Shaping an antibody against growth/differentiation factor 15

A methionine, flanked by valines and a leucine on neighbouring strands, marks this site on rat growth/differentiation factor 15. The binder is an antibody Fv.

Target: SAHLHPRDSCPLGPGRCCHLETVQATLEDLGWSDWVLSPRQLQLSMCVGECPHLYRSANTHALIKARLHGLQPDRVPAPCCVPSSYTPVVLMHRTDSGVSLQTYDDLVAQGCHCA

Starting design: VH: QVQLVQSGAEVKKPGASVKVSCKASGYTFTKYVINWMRQAPGQGLEWMGWIISLYGQTTYADKFQGRVTFTLDTSISTAYMELSRLRSDDTAVYYCARTPIDDSFFNMDYWGQGTLVTVSS VL: DVVMTQSPLSLPVTLGQPASISCRSSQSLLPGSGKNLLHWYLQKPGQSPQLLIYLASNRASGVPDRFSGSGSGTDFTLKISRVEAEDVGVYYCMQIADVPLTFGQGTKLEIK

Folding the sequences together gives this model.
């Protein structure tokens, strides 16, 4: 029913609700210069924005959390904009035994939801 | 049987662009990186960069940054290298070679046959 | 960039005699690990390069045991115990310790 389904349109206006935003970070920004060789900069998709009532709720618990935040804001925080899925990234980095080309499955967000 | 088959020789004028293809067969394309190298006549090998076949993630050697683009068509297991604003010193044989992801010693165990690109007026 | 310097650049050898090729890097290829991050390739006349030795001392599949690699840190050696006619070509070392990956200038082995 409409009471249990997450909302897909942002009630706060364009760009204010939980969405993917790309940021660029250097290895120095991440503190990884000592062990990562490549890439020297990362194009990171991040989940940013507000999670108003029912907006892209991850699950029923998030819907409840959103409602209780509206009722008891001092005790229950609003849902957070977090990744729902990721795009794998490959890093060339130092290991105990040498240098490796390794896939990291949780570095770059591909989708966002409110949890 | 693992093969990397490259497109045929090309003759270009200075200022033009060239696009070389590298078609893979006999292995799971998405488990590998495709490296690109070149070799000027009578000279040694030079690494240009790589592209991750599954993800399209690229790394370019600084010397070629801004002039080279690596792309993929995973539906036909093919990698492409495009070099723009060609100069006479870009005359070389261009090679693709594969490297495994995740358990890599950066072994380039299979190479394409090479593609001669000649840049002359 | 890591500079790889090979010597000699030209190596004429009598059939059946040993050959030795040196490769030196501008920085250590052993960055705190137990692995020397260096490979050797052979490019036979008219062919693409082929992997001979990986991680300084390990023979690639199908490479005869007359080929051996040794060395550590900045100094590496490829040896052929008895040169055969099929060994002619240009030998390259390549480092994998830093980006960009870099090759030596090549050593052309010929039968005299």
């Amino acid at each position: 029913s409409a009471h249990l389904h997450p909302r897909d349109s942002c009630p706060l206006g364009p760009g204010r609700c939980c969405h993917l935003e790309t940021v660029q970070a250097t290895l120095e920004d991440l503190g990884w210069s000592d062990w990562v060789l490549s890439p020297r900069q990362l194009q990171l998709s991040m989940c940013v924005g507000e999670c108003p009532h029912l907006y892209r709720s991850a699950n029923t618990h998030a819907l409840i959390k959103a409602r209780l935040h509206g009722l008891q804001p001092d005790r229950v925080p609003a849902p957070c904009c977090v990744p729902s899925s990721y795009t794998p990234v490959v890093l060339m980095h130092r290991t105990d035994s040498g240098v490796s080309l390794q896939t990291y499955d949780d570095l770059v967000a591909q989708g966002c939801h409110c949890a | 049987q693992v093969q990397l088959v490259q497109s045929g020789a090309e003759v270009k004028k200075p200022g033009a662009s060239v696009k070389v293809s590298c078609k893979a067969s006999g292995y799971t394309f998405t488990k590998y990186v495709i490296n690109w190298m070149r070799q000027a006549p009578g000279q040694g090998l030079e690494w240009m960069g790589w592209i991750i076949s599954l993800y399209g993630q690229t790394t370019y050697a600084d010397k070629f940054q801004g002039r080279v683009t690596f792309t993929l068509d995973t539906s036909i297991s093919t990698a492409y290298m495009e070099l723009s604003r060609l100069r006479s010193d870009d005359t070389a044989v261009y090679y693709c070679a594969r490297t495994p992801i995740d358990d890599s010693f950066f072994n380039m165990d299979y190479w394409g046959q090479g593609t001669l690109v000649t840049v002359s007026s | 960039d890591v500079v790889m310097t090979q010597s000699p650049l030209s190596l004429p050898v009598t059939l059946g005699q040993p050959a030795s090729i040196s490769c030196r890097s501008s920085q250590s290829l052993l960055p705190g690990s137990g692995k020397n991050l260096l490979h050797w390739y052979l490019q036979k006349p008219g062919q693409s390069p082929q992997l001979l030795i990986y991680l300084a001392s390990n023979r690639a599949s199908g490479v005869p045991d007359r080929f051996s690699g040794s060395g550590s840190g900045t100094d590496f050696t490829l040896k052929i115990s008895r040169v055969e006619a099929e060994d002619v070509g240009v030998y390259y070392c390549m480092q994998i310790a830093d980006v960009p990956l870099t090759f030596g200038q090549g050593t052309k082995l010929e039968i005299k």

All structures and outcomes here are computed, not measured in an assay. Numbering runs sequentially along each chain, without an antibody scheme. Binder residues are marked heavy or light, and all others are the target's. Each trial modifies the best design so far and is compared with it, and changes carry forward only when computed binding goes up.

Q: In trial 1, what does heavy Tyr55Met/Ile101His do?

A: Computed binding holds about level. In CDR-H2, heavy Met55 keeps the tyrosine's packing against target Pro88 and Val90 but loses Thr103. In CDR-H3, heavy His101 settles against target Leu101 while heavy Phe106 loses its packing, so gains and losses may cancel.

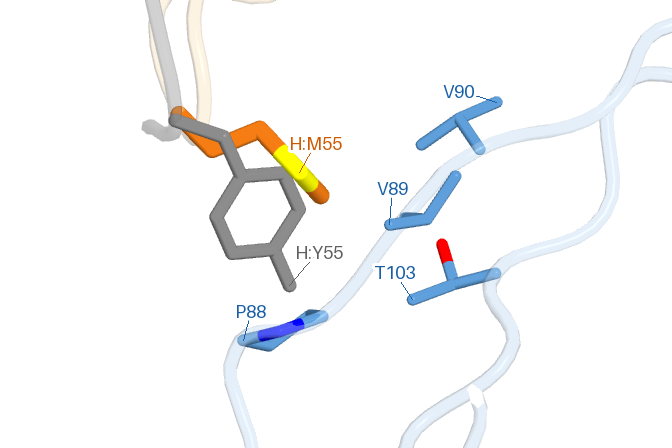
Heavy Tyr55Met (old side chain gray, new orange) with target Pro88, Val90 and Thr103 (blue). Only one of the repeated predictions is pictured each time, with dashes for its possible hydrogen bonds; the text follows the consensus of the predictions, so the two can differ.

Q: How does trial 2, light Lys35Ser/Asp98Lys/Leu101Tyr, fare?

A: Computed binding goes down. Beforehand, light Lys35 rests on target Ser97, while light Asp98 and light Leu101 graze target Leu37 and Met92, respectively. The variant cannot be placed reliably, so contacts cannot identify the cause.

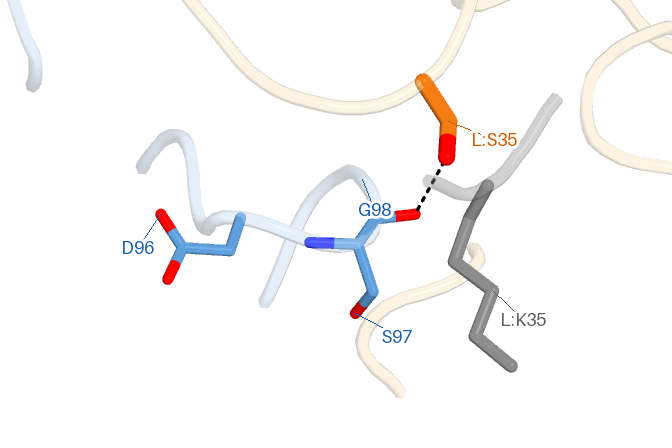
Light Lys35Ser with target Asp96, Ser97 and Gly98.

Q: What follows from heavy Asp102Tyr in trial 3?

A: Computed binding hardly moves. Heavy Asp102 hydrogen-bonds to the backbone of target Leu101 and Thr103, whereas the tyrosine bonds only to Thr103. New light-chain bonds to target Asp96 and Arg40 may compensate.

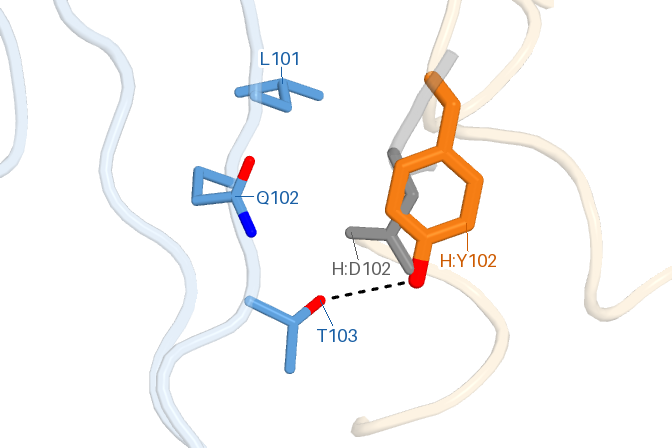
Heavy Asp102Tyr with target Leu101, Gln102 and Thr103.

Q: Trial 4 pairs heavy Lys31Ser with light Lys35Arg. What happens?

A: Computed binding stays about the same. Heavy position 31 has no stable contact either way. Light Arg35 keeps the positive charge and trades packing on target Ser97 for a bond between their backbones.

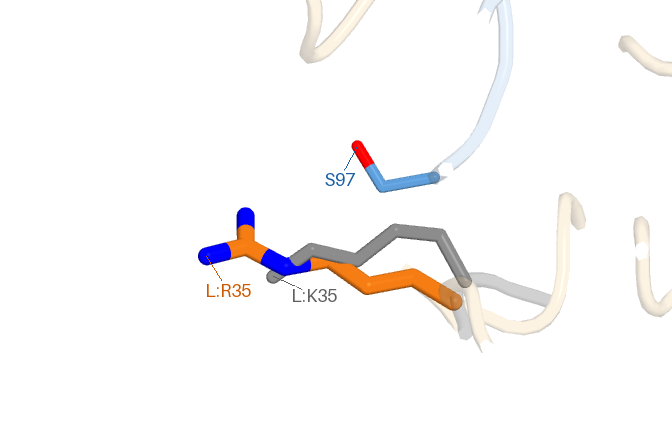
Light Lys35Arg with target Ser97.

Q: What about heavy Tyr55Asn/Pro100Phe/Ser104Ile in trial 5?

A: There is little difference in computed binding. Heavy Asn55 exchanges the ring's packing for a hydrogen bond to the backbone of target Pro88. Heavy Phe100 and heavy Ile104 only skim the target, like their predecessors, so their added bulk probably goes unused.

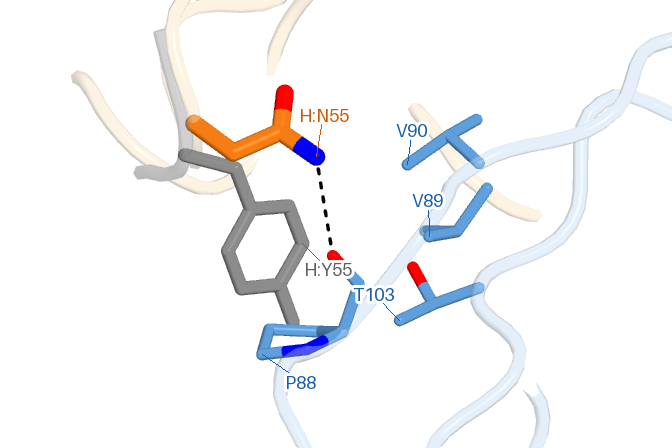
Heavy Tyr55Asn with target Pro88, Val90 and Thr103.

Q: What does light Ser33Asn/Ile96Glu do in trial 6?

A: It sends computed binding down. Originally light Ser33 lies against target Ser97, and light Ile96 brushes target Met92 and Val99. A charge beside those nonpolar residues may be costly, but the new pose is too uncertain to tell.

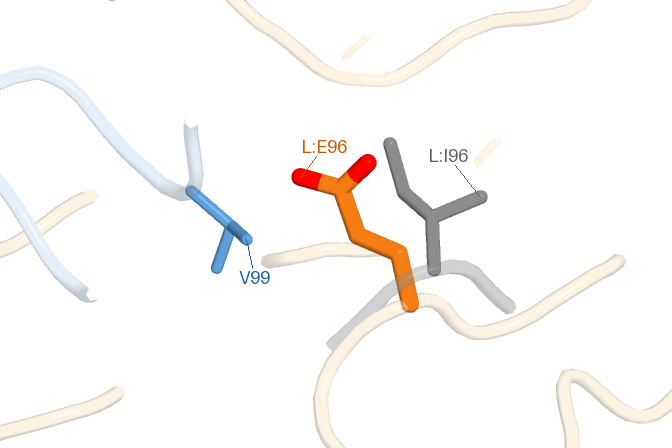
Light Ile96Glu with target Val99.

Q: Trial 7 makes light Ala97Trp alone. What results?

A: Computed binding is essentially unchanged. Where alanine scarcely reaches target Arg94, the large CDR-L3 tryptophan packs against it and adds a backbone hydrogen bond. Packing lost elsewhere, on target Val90 and Val99, may offset this.

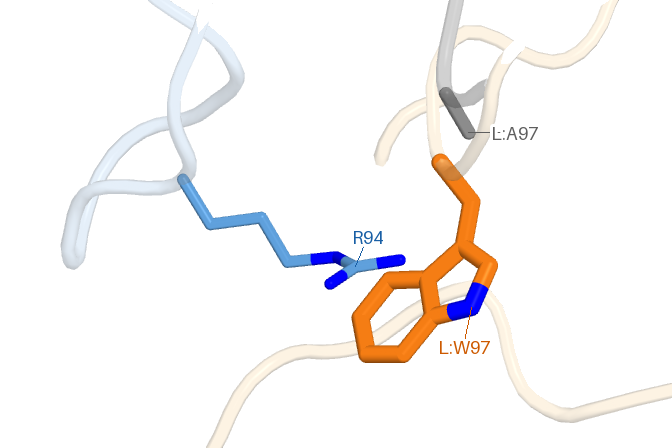
Light Ala97Trp with target Arg94.

Q: How do heavy Ser104Asp and light Ser33Asp fare in trial 8?

A: Computed binding stays level. Heavy Asp104 gains packing on target Thr95 and a hydrogen bond to Ser97, while light Asp33 lets go of that same serine. One hold on this loop seems to replace another.

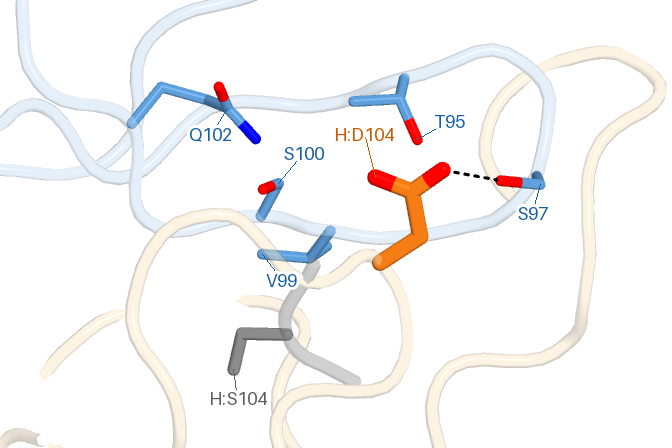
Heavy Ser104Asp with target Thr95 and Ser97, the old binder overlaid on the new pose.

Q: What is the effect of heavy Asp102Glu in trial 9?

A: Computed binding barely shifts. The longer acid loses the bonds to target Leu101 and Thr103, but heavy Ser104 now bonds to the Leu101 backbone, perhaps standing in for it.

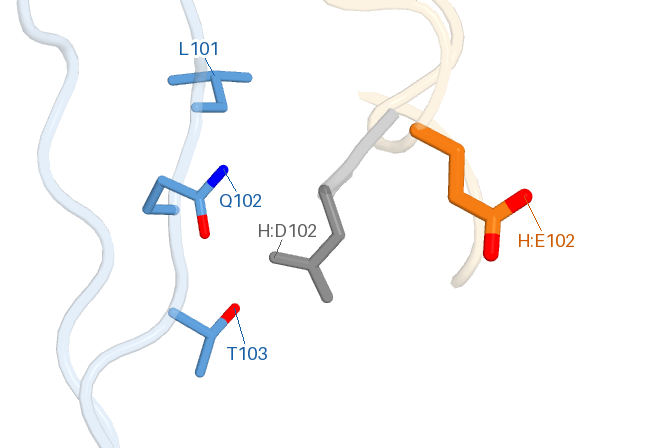
Heavy Asp102Glu with target Leu101, Gln102 and Thr103.

Q: What comes of light Ser33Asp/Gly34Thr in trial 10?

A: Computed binding goes up slightly, and both changes are kept. In CDR-L1, light Asp33 again leaves target Ser97, while light Thr34 supplies a side chain, absent in glycine, that packs against target Asp96. That contact may explain the gain, though the threonine is not tested alone.

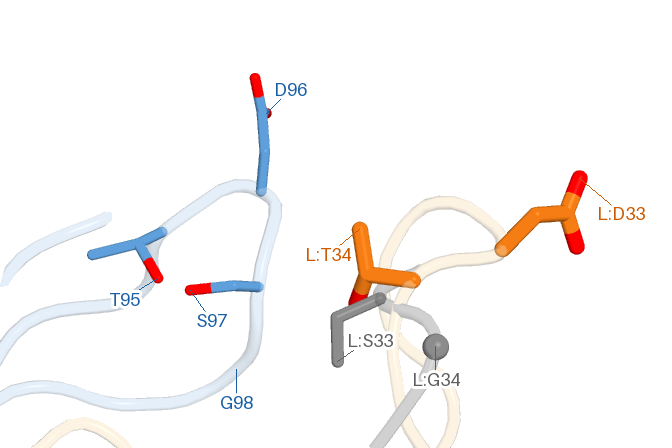
Light Ser33Asp/Gly34Thr with target Asp96 and Ser97.

Q: Trial 11 combines heavy Gln57Ile and light Lys35Asn. What happens?

A: Computed binding goes down. Heavy Gln57 packs against target Val90 and hydrogen-bonds to its backbone, a bond that an isoleucine side chain cannot make. Light Lys35's contact with target Ser97 is also at stake, and no dependable pose emerges to show what is lost.

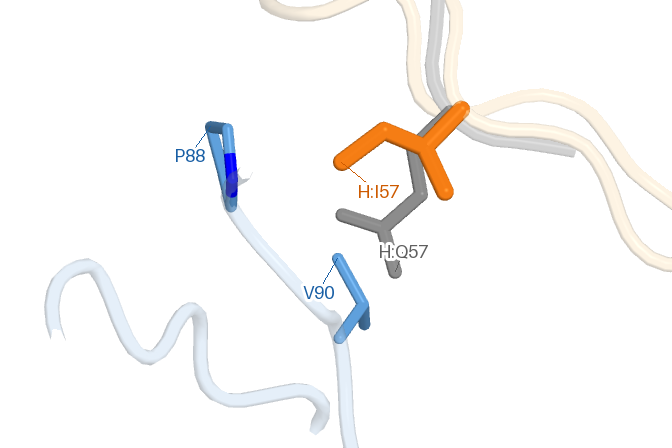
Heavy Gln57Ile with target Pro88 and Val90, the old binder overlaid on the new pose.

Q: What do heavy Thr30Ser/Asp102Gly and light Pro31Trp do in trial 12?

A: They leave computed binding about where it is. Heavy Gly102 loses the bond to target Thr103 but keeps the backbone pairing with Leu101, which needs no side chain. Light Trp31 adds contacts with target Arg94 and Thr95, and heavy position 30 remains disengaged.

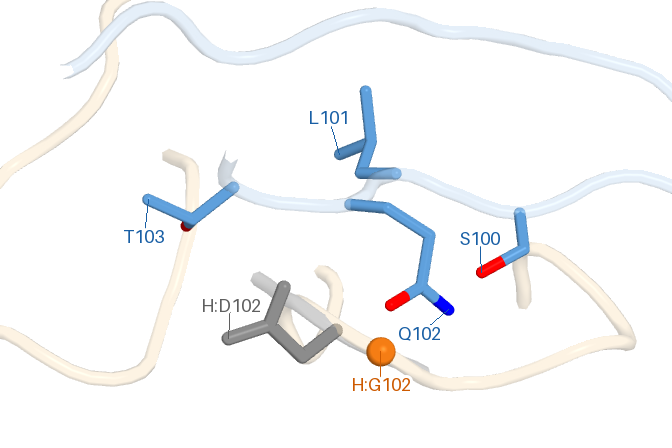
Heavy Asp102Gly with target Leu101, Gln102 and Thr103.

Q: How does light Lys35Asn/Ile96Tyr fare in trial 13?

A: Computed binding holds steady. Light Asn35 loosens from target Ser97, and light Tyr96, like the isoleucine, only brushes target Met92 and Val99. Tolerance of the asparagine here suggests that heavy Gln57Ile drives the drop in trial 11.

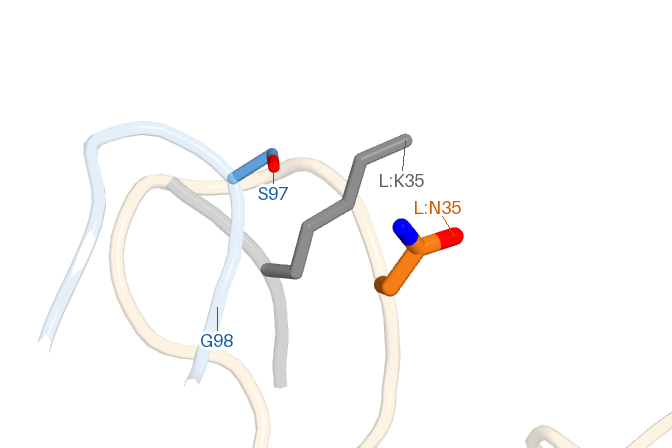
Light Lys35Asn with target Ser97 and Gly98.

Q: What results from heavy Ile101Leu/Phe106Tyr in trial 14?

A: Computed binding is much the same. Heavy Leu101 stays on target Leu101 and adds Val90. Heavy Tyr106 keeps a ring against target Met92 and Leu101 and adds Val99. These conservative changes appear to preserve the hydrophobic fit without improving it.

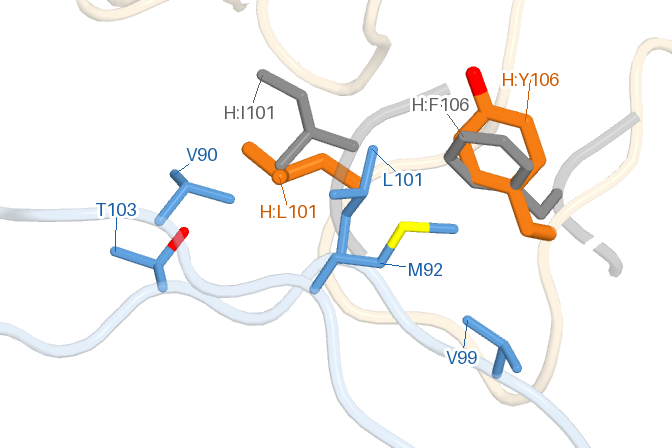
Heavy Ile101Leu/Phe106Tyr with target Val90, Met92, Val99 and Leu101.

Q: Trial 15 joins heavy Asp103Trp and light Ala97Trp. What follows?

A: Computed binding goes down. Light Trp97 again engages target Arg94, but heavy Trp103 finds little to touch, and heavy Asp102 loses its backbone pairing with target Leu101. Since light Ala97Trp is neutral in trial 7, bulk at heavy position 103 is the likelier cause.

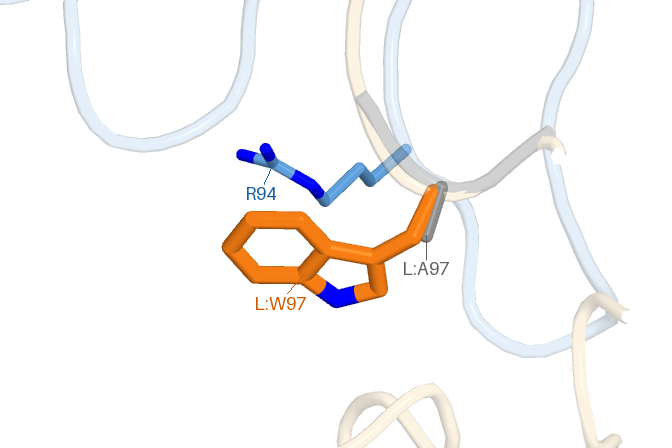
Light Ala97Trp with target Arg94.

Q: What does heavy Leu54Phe/Asp103Ser/Ser104Asp do in trial 16?

A: Computed binding goes up, making this the best design so far. Where leucine has no stable contact, heavy Phe54 covers target Pro88 and Val90, a nonpolar surface suited to a ring, while heavy Tyr55 gives up some packing. The backbone of heavy Ser103 bonds to target Ser100, and heavy Asp104 makes only glancing contact. The ring plausibly helps, but no change is isolated.

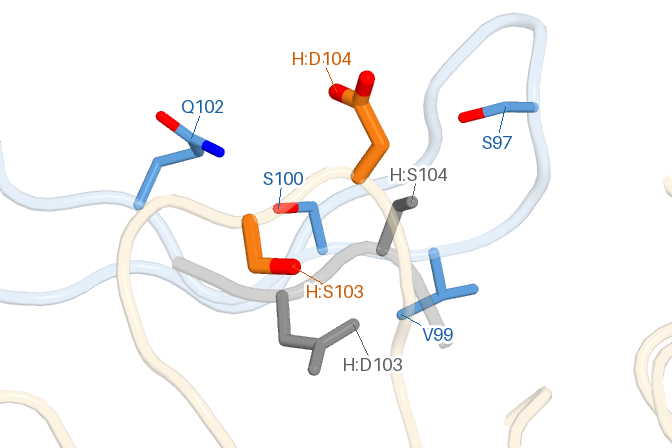
Heavy Asp103Ser/Ser104Asp with target Ser97, Val99, Ser100 and Gln102.

Q: What about heavy Ile52Val in trial 17?

A: Computed binding goes up slightly, and the valine stays. Both side chains pack against target Val90, and some contacts elsewhere disappear, so the contacts do not explain the gain.

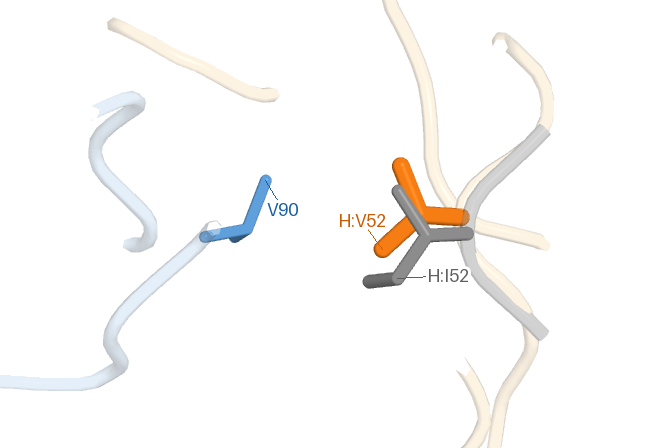
Heavy Ile52Val with target Val90.

Q: How do heavy Phe105Glu and light Pro31Trp/Gly32Lys fare in trial 18?

A: Computed binding goes down sharply. Light Lys32 gains a salt bridge with target Asp96, and light Trp31, tolerated in trial 12, spreads over Arg94, Thr95 and Gly98. However, heavy Trp50 comes off target Met92, and heavy Ile101 off Val90. Heavy Glu105 puts a charge near target Val99 and may unsettle the hydrophobic centre, though the lysine could also contribute.

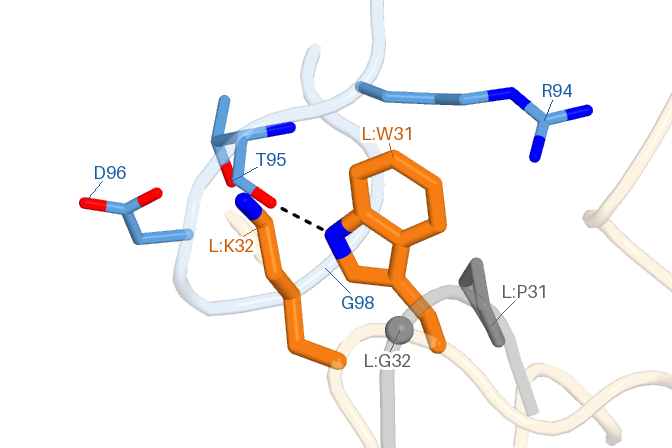
Light Pro31Trp/Gly32Lys with target Arg94, Thr95 and Asp96, the old binder overlaid on the new pose.

Q: What comes of heavy Tyr55Glu/Thr59His/Thr99Leu in trial 19?

A: Computed binding remains about level. Heavy Glu55 loses the tyrosine's hold on target Pro88, while heavy His59 gains contacts with Ser38 and Pro39, possibly an even trade. Heavy Leu99 rests on target Leu101, as the threonine does.

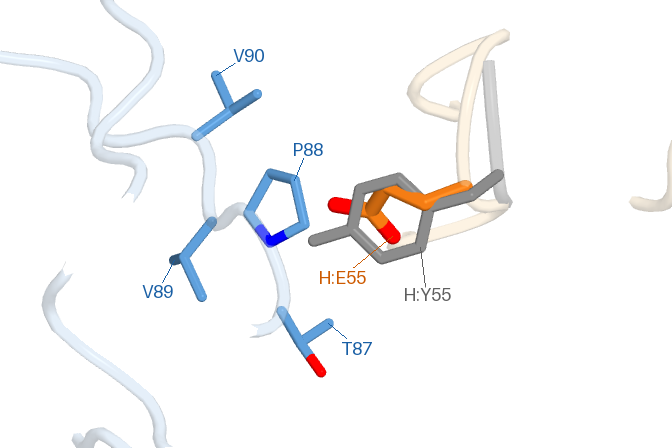
Heavy Tyr55Glu with target Pro88, Val89 and Val90.

The best design overall comes from trial 17 and carries heavy Ile52Val/Leu54Phe/Asp103Ser/Ser104Asp and light Ser33Asp/Gly34Thr. Its computed binding is far above that of the start, and its interface is predicted with moderate confidence.

Final design: VH: QVQLVQSGAEVKKPGASVKVSCKASGYTFTKYVINWMRQAPGQGLEWMGWIVSFYGQTTYADKFQGRVTFTLDTSISTAYMELSRLRSDDTAVYYCARTPIDSDFFNMDYWGQGTLVTVSS VL: DVVMTQSPLSLPVTLGQPASISCRSSQSLLPGDTKNLLHWYLQKPGQSPQLLIYLASNRASGVPDRFSGSGSGTDFTLKISRVEAEDVGVYYCMQIADVPLTFGQGTKLEIK

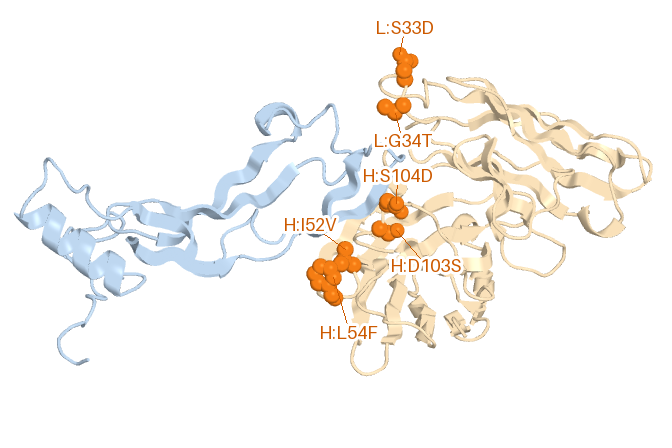
The final complex, with the target pale blue, the binder pale orange and changed side chains as orange spheres.

The predictions favor hydrophobic cover for target Pro88, Val90, Met92 and Leu101. Aromatic rings at heavy positions 50 and 106 lie on Met92 and Leu101, while heavy Phe54, the compact heavy Val52 and heavy Ile101 gather around Val90. Hydrogen bonds to the target's strands also appear useful: heavy Gln57 offers a polar side chain to the Val90 backbone, and CDR-H3 pairs with the Leu101 backbone, although heavy position 102 accepts varied side chains, as does heavy position 55. Beside target Asp96, light Asp33 and light Thr34 together bring a small predicted gain.

The predictions argue against a nonpolar replacement for heavy Gln57, bulk at heavy position 103, and acids at heavy position 105 or light position 96, though each warning is inferred from combined changes. Light Lys35Ser/Asp98Lys/Leu101Tyr is disfavored as a set. Extra contacts with target Arg94 or Asp96, even salt bridges, do not appear to repay a loosened hold on the strands.